Biochemist: What surface does this minibinder cover on CtsR, the transcriptional regulator from Bacilli?

Target: MKNMSDIIEQYLKQLLEQSGDAVEIKRSKIAEKFDCVPSQLNYVIKTRFTNEHGYEIESKRGGGGYIRITKIESNNQGAFIDHLSAMTGQHVSQQKAEHIIDALSHNDLISDREKRLLLATIHRDTLYVDVPYRDYIRANILQSVLTVVRYH

Starting binder: MSAIERVREVFERLTPGFLPDERELLRLAMESMLRFGMPPDNVIRSLRHIAKVHLRIRAEERRRR

Backbone model:
């Protein structure tokens, strides 16, 4: 059974999809549409449209009384992946590569299966060549994966 | 047949029935090994090992379902 907060959340998400990841709304318009009090709308915004969920909220009180909701998840992913690429560099140890792969999995950018495949692929026991070439090959593989993840 | 062609022929023999992500990961590994001048026999040995691990992981995923 959906409650009013779930209904308001769904409506706002629908507006974001229609408007290309940013929407400006008047609090009074939403309160009128759902016959709800402003505090219920504020509750929904505060709990369902957080930075952790990939949203940025701008509130203006003045004569407009608006809320601007922006979906920022894709821009943050690109910057995050660029950071991981910089950490990888042109050569990378197995230990550091494992940390980078763990970070990808923790941020849901790769599946658990993909994580297991990557860990096995970059492992010193898989790459039959000595340092420093092993570290260069490992970095090249990881950079290629990061590129696929970034632009997918 | 050149050494690189031999490596690629092994890749093609190892990958029938692979999922697209499995095949792509093995291909990226192969191209990286070749780029850095890894001996062809070592590249082939690495490709066979990676392919075996990929299949094992895939079989484990199926049994957990």
């Amino acid at each position: 059974m959906k409650n009013m907060s779930d209904i308001i959340e769904q409506y706002l998400k629908q507006l974001l999809e229609q408007s290309g990841d940013a929407v400006e709304i008047k609090r009074s318009k939403i309160a009128e549409k759902f016959d709800c009090v402003p505090s219920q709308l504020n509750y929904v915004i505060k709990t369902r449209f957080t930075n952790e969920h990939g949203y940025e909220i701008e509130s203006k009180r003045g004569g407009g009384g608006y809320i601007r909701i922006t979906k920022i998840e894709s821009n943050n992913q690109g910057a995050f992946i660029d950071h991981l690429s910089a950490m990888t560099g042109q050569h990378v140890s197995q230990q550091k590569a494992e940390h980078i792969i763990d970070a990808l999995s923790h941020n849901d950018l790769i599946s658990d299966r993909e994580k297991r495949l990557l860990l096995a692929t970059i492992h010193r026991d898989t790459l039959y060549v000595d340092v420093p070439y092993r570290d260069y090959i490992r970095a090249n593989i990881l950079q290629s994966v990061l590129t696929v993840v970034r632009y997918h | 047949m050149s050494a690189i062609e031999r490596v690629r022929e092994v890749f093609e023999r190892l990958t029938p029935g692979f999922l697209p992500d499995e095949r792509e990961l093995l291909r990226l590994a192969m191209e990286s090994m070749l780029r850095f001048g890894m001996p062809p026999d070592n590249v082939i040995r690495s490709l066979r090992h990676i392919a075996k691990v990929h299949l094992r992981i895939r079989a484990e995923e199926r049994r957990r379902r």

Structural biologist: It covers two largely hydrophobic helical stretches, a charged patch around Arg113, and the intervening loop from Thr126 to Val129, mainly using its own second and third helices. Residues numbered above 100 here are the target's; the rest are the binder's. All structures and outcomes we discuss come from computation, not measurement.

Biochemist: The first step is L25I. What happens?

Structural biologist: It is predicted to boost binding greatly, and becomes the parent, the best design so far. In helix 2, Leu25 rests against the target's Leu117 and Leu118; isoleucine keeps both and adds Glu114. Nearby, Leu28 gains Val145, while Leu117 trades Ile57 for Ile50. The branch nearer the backbone probably suits this hydrophobic patch better.

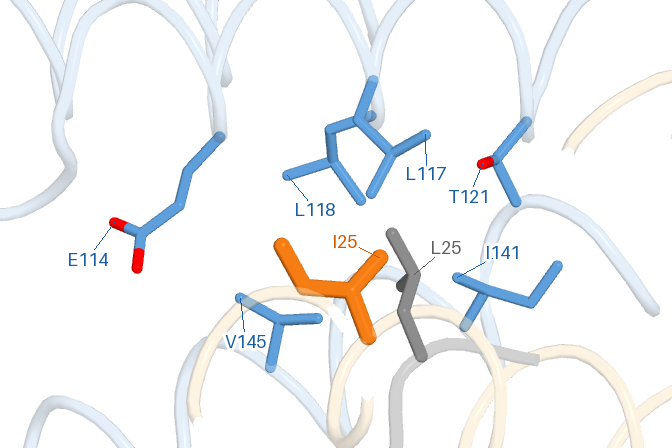
L25I beside Glu114, Leu117 and Leu118, with the old side chain gray, the new one orange and target residues blue. In every panel, a dashed line is a polar contact in that particular model; the text follows the consensus of the predictions, so the two can differ.

Biochemist: How about R35K+R56E?

Structural biologist: The pair ranks higher and is carried forward. Contacts don't explain why: either residue at 35 only grazes Asn140, and neither at 56 steadily touches the target.

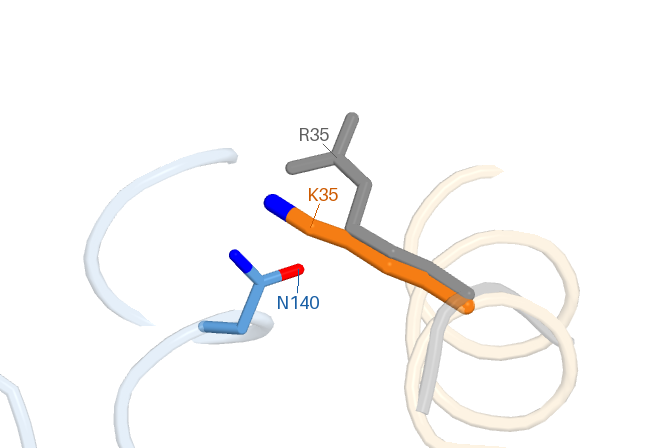
R35K near the target's Asn140.

Biochemist: And F18W?

Structural biologist: The ranking is about the same, so the parent stays. Phe18, in the loop before helix 2, leans on Leu117, whereas the larger tryptophan hardly reaches it.

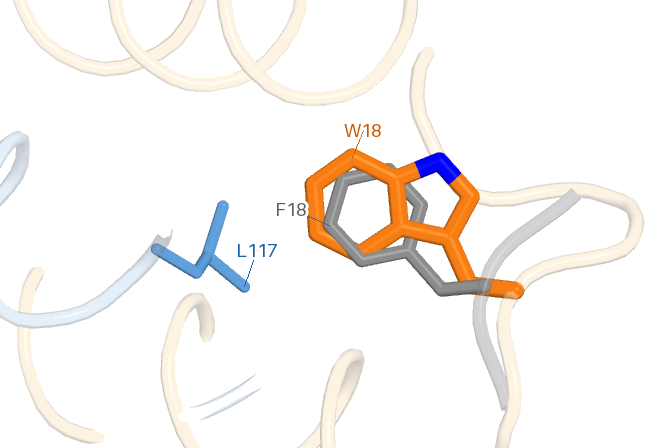
F18W near the target's Leu117.

Biochemist: What does E24L+R48E+R65Q do?

Structural biologist: Predicted binding is essentially unchanged, and the set is dropped. Leu24 settles against Val148, which glutamate only brushed, but that hydrophobic contact brings no evident gain. Positions 48 and 65 have no lasting target contact before or after.

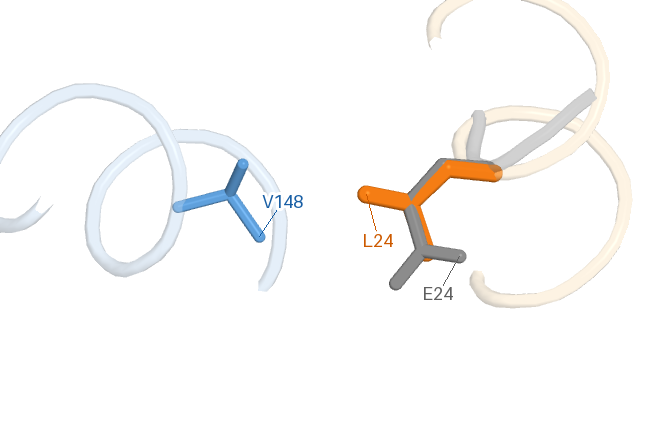
E24L beside the target's Val148.

Biochemist: What about D21E?

Structural biologist: The calculation is indifferent, so Asp21 remains. It sits in helix 2 near the like-charged Glu114. Glutamate lies against that residue but is still negative, which may be why little changes.

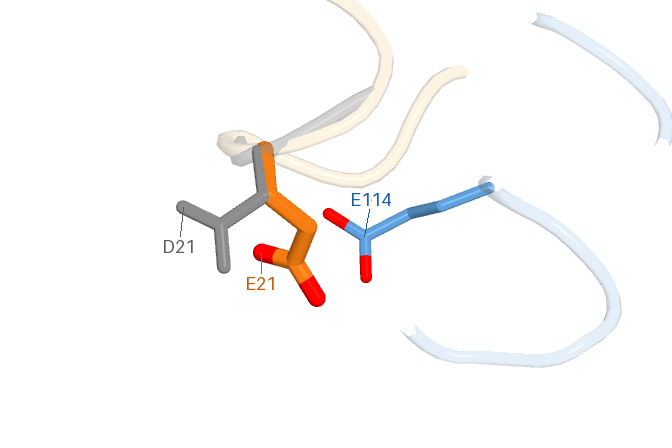
D21E beside the target's Glu114.

Biochemist: Next is L19M+E24G+S32R.

Structural biologist: That is strongly disfavored by the calculation and discarded. Ser32 hydrogen-bonds to Asn140 and nestles against Ile141. Arginine still touches both but bonds to Ser144 instead, while Ile25 loses Leu117 and Phe36 loses Asn140. Gly24 gives up a faint Val148 contact, and position 19 still skims Arg113. Crowding at 32 or a helix loosened by glycine could be responsible.

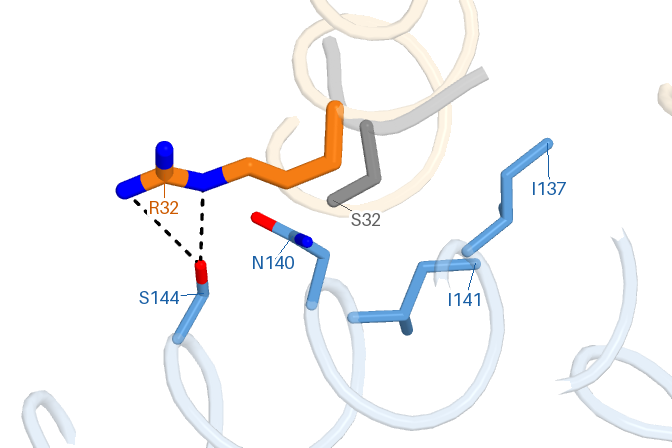
S32R among the target's Asn140, Ile141 and Ser144.

Biochemist: How does I50Y fare?

Structural biologist: It performs on a par with the parent and isn't kept. In helix 3, Ile50 contacts Leu117, Thr121 and Thr126. Tyrosine exchanges Leu117 for Ala120 and hydrogen-bonds to Thr126, but Asn42 loses its bond to the Tyr128 backbone. Gains and losses seem to cancel.

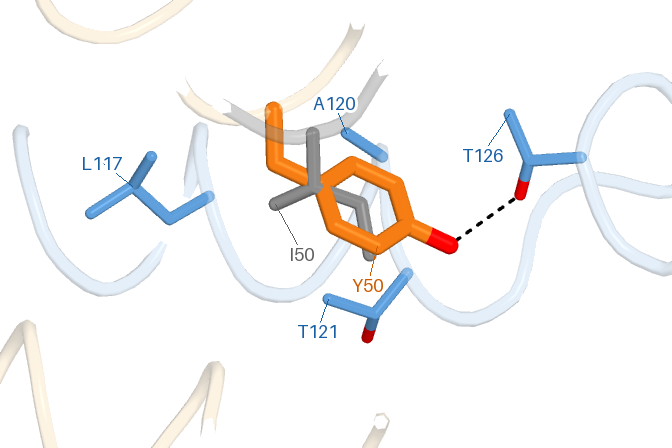
I50Y with the target's Leu117, Ala120, Thr121 and Thr126.

Biochemist: And K35Q?

Structural biologist: It makes no appreciable difference in silico, so lysine stays. Both side chains only graze Asn140, suggesting that a positive charge matters little here.

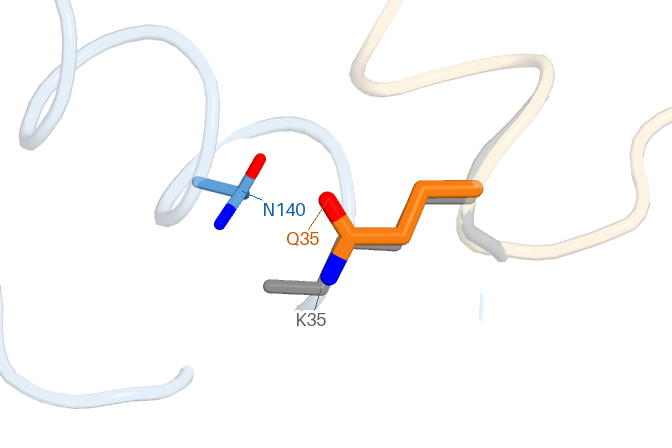
K35Q near the target's Asn140.

Biochemist: What comes of L19R+D21S+E61D?

Structural biologist: This combination is predicted to improve binding and becomes the parent. Ser21 replaces a like-charge pairing with a hydrogen bond to Glu114. Asp61, late in helix 3, keeps glutamate's salt bridge to Arg113 and adds one to Arg116, while Arg64 pairs with Asp112. Arg19 presses on Arg113, which leucine scarcely met. It faces a like charge there, as Asp61 does at Asp112. Better charge pairing overall may explain the gain, but no single substitution can be credited.

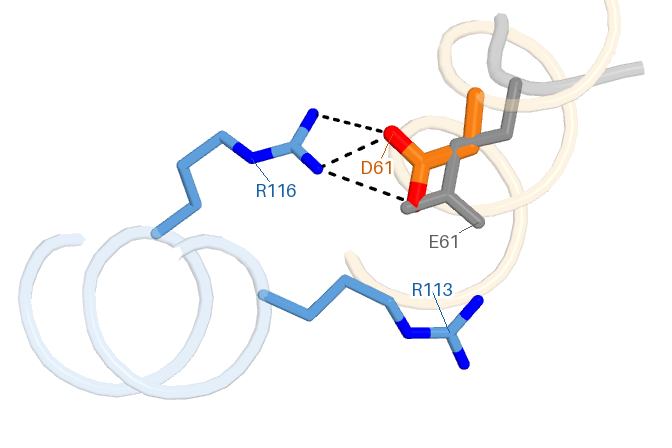
E61D with the target's Arg113 and Arg116.

Biochemist: Then L28N+F36V+S46Y?

Structural biologist: It ranks far lower and is set aside. Polar Asn28 loses leucine's contact with Val145, and the smaller Val36 keeps Tyr136 and Ile137 but misses Asn140. Tyr46 bonds to the backbone of Thr121, where serine bonded to that of Thr126. Ile25 also loses Glu114 and Leu117. Thinner hydrophobic packing and added bulk at 46 may both contribute.

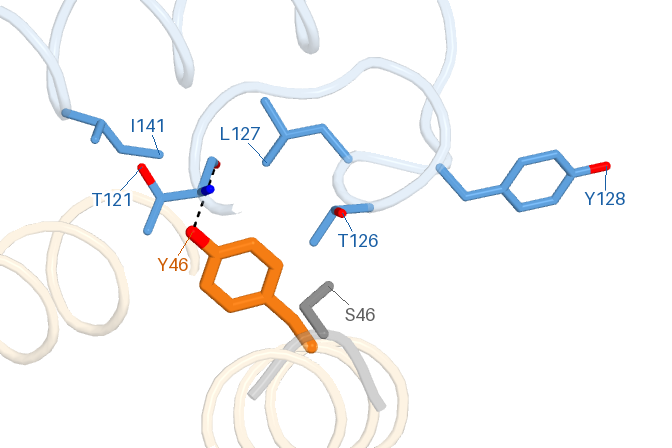
S46Y with the target's Thr121, Thr126 and Leu127.

Biochemist: What about M38F+D61N?

Structural biologist: The pair underperforms in silico, so the parent stands. Met38, between helices 2 and 3, lies on Leu127 and Val129; phenylalanine leaves Leu127 and reaches Tyr133 and Ile137. Neutral Asn61 has a hydrogen bond to Arg116 in place of aspartate's salt bridges, and Arg64 loses Asp112. The missing charge is a plausible cause, though it isn't isolated.

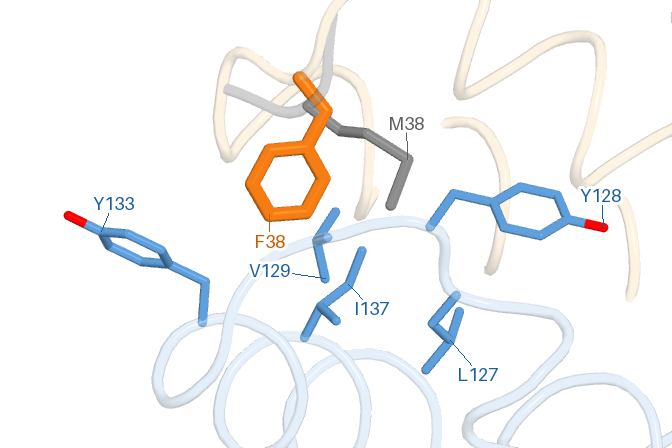
M38F among the target's Leu127, Val129, Tyr133 and Ile137.

Biochemist: How does N42D+H49R+E60D compare?

Structural biologist: It ranks level with the parent and isn't adopted. Asp42 still touches Tyr128 but lacks asparagine's amide donor and loses the backbone bond. Arg49 adds an Asp125 contact and a hydrogen bond to Thr126, which histidine simply rested on. Asp60 preserves the salt bridge to Arg116. These helix 3 changes may offset one another.

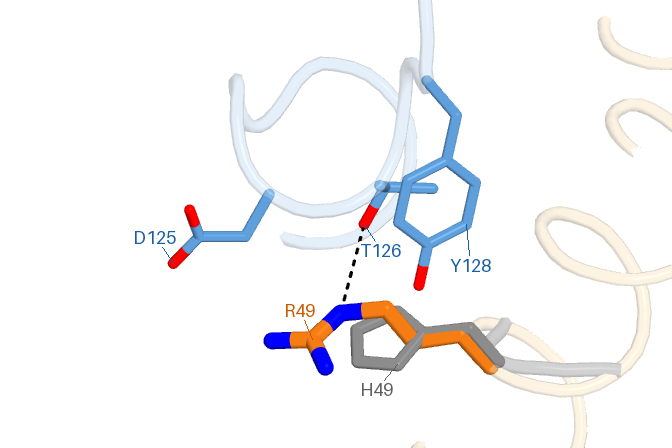
H49R near the target's Asp125, Thr126 and Tyr128.

Biochemist: And F18Q?

Structural biologist: It is predicted to diminish binding and is rejected. Phe18 only brushes Leu117 in this parent, and glutamine has no steady contact. Ile50 also loses Leu117, and Arg19 its packing on Arg113. Since tryptophan was tolerated, an aromatic ring may help support the binder's own structure here.

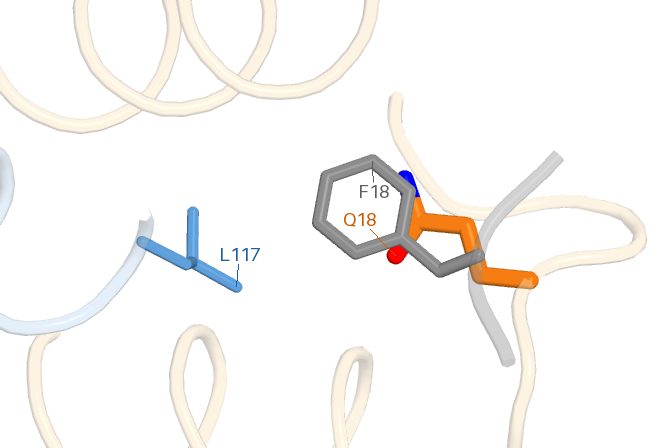
F18Q near the target's Leu117.

Biochemist: What does S46A do?

Structural biologist: The prediction hardly moves, and serine is retained. Alanine still sits against Thr126 without the hydrogen bond to its backbone, so that bond appears dispensable.

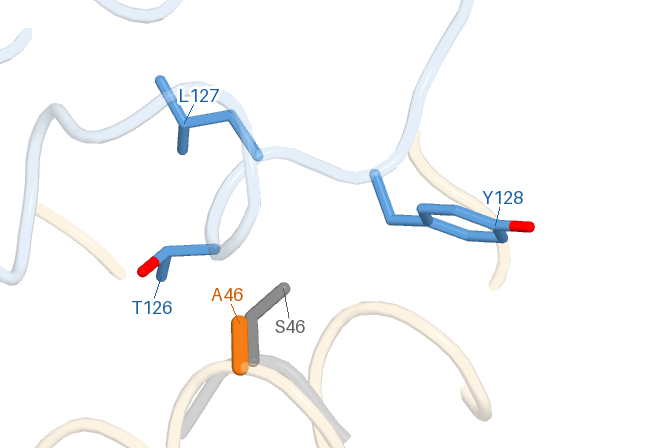
S46A beside the target's Thr126, Leu127 and Tyr128.

Biochemist: How about F18W+M38Q+H49R?

Structural biologist: The calculation neither favors nor disfavors it, leaving the parent in place. Gln38 keeps Val129, loses Leu127, and gains Ile137 and a bond to the Asp130 backbone, perhaps compensating for its polarity. Arg49 adds Tyr128 to histidine's Thr126 contact, and Trp18 remains marginal.

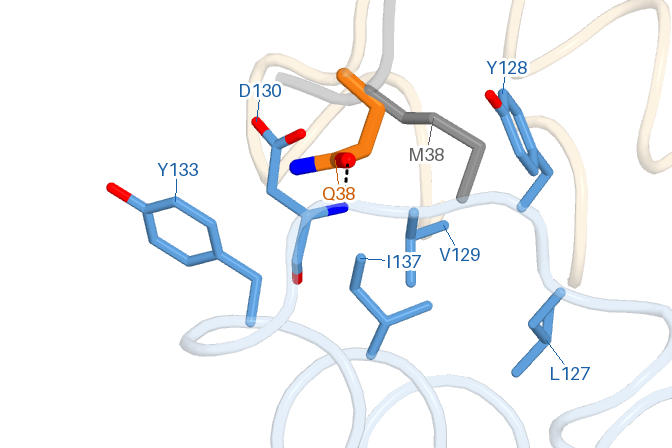
M38Q with the target's Leu127, Val129, Asp130 and Ile137.

Biochemist: And F18W alone, on this parent?

Structural biologist: Again the ranking holds steady, and Phe18 stays. Either ring only skims Leu117, so the extra size seems to offer nothing.

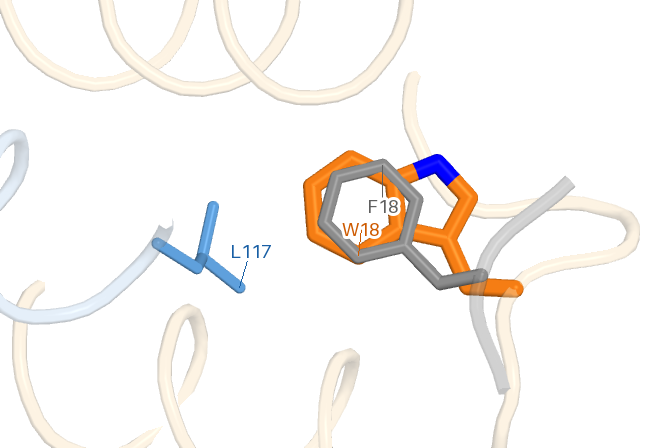
F18W alongside the target's Leu117.

Biochemist: Which design is best overall?

Structural biologist: The one carrying L19R+D21S+L25I+R35K+R56E+E61D. It ranks far above the start, with a confidently predicted interface.

Final binder: MSAIERVREVFERLTPGFRPSEREILRLAMESMLKFGMPPDNVIRSLRHIAKVHLEIRAEDRRRR

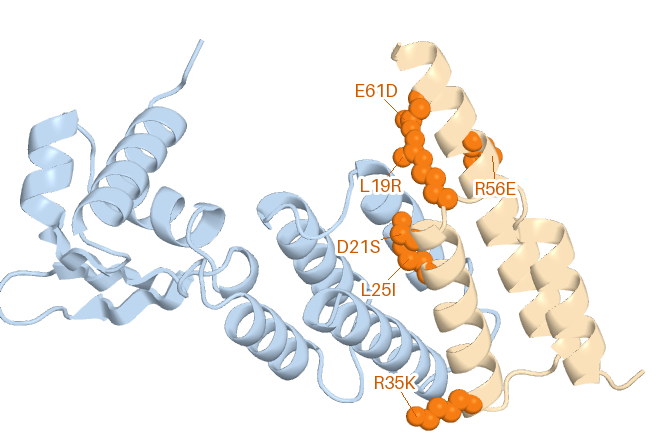
The final complex, with the target pale blue, the binder pale orange and side chains that differ from the start as orange spheres.

Biochemist: So what does this target want from a binder?

Structural biologist: The predictions favor a hydrophobic center, with isoleucine at 25 against Leu117 and Leu118 as the clearest single gain. Leu28 covers Val145, Phe36 covers Tyr136 and Ile137, and Ile50 covers Thr121. At the charged edge, the favored design has acids at 22, 60 and 61 facing Arg113 and Arg116, and neutral Ser21 facing Glu114. An aromatic is preferred at 18, while 35 and 49 tolerate other polar residues.

The predictions argue against glutamine at 18. Bulky residues at 32 or 46, glycine at 24, asparagine at 28, valine at 36, and phenylalanine at 38 with a neutral 61 also look worth avoiding, although those are judged only in combinations.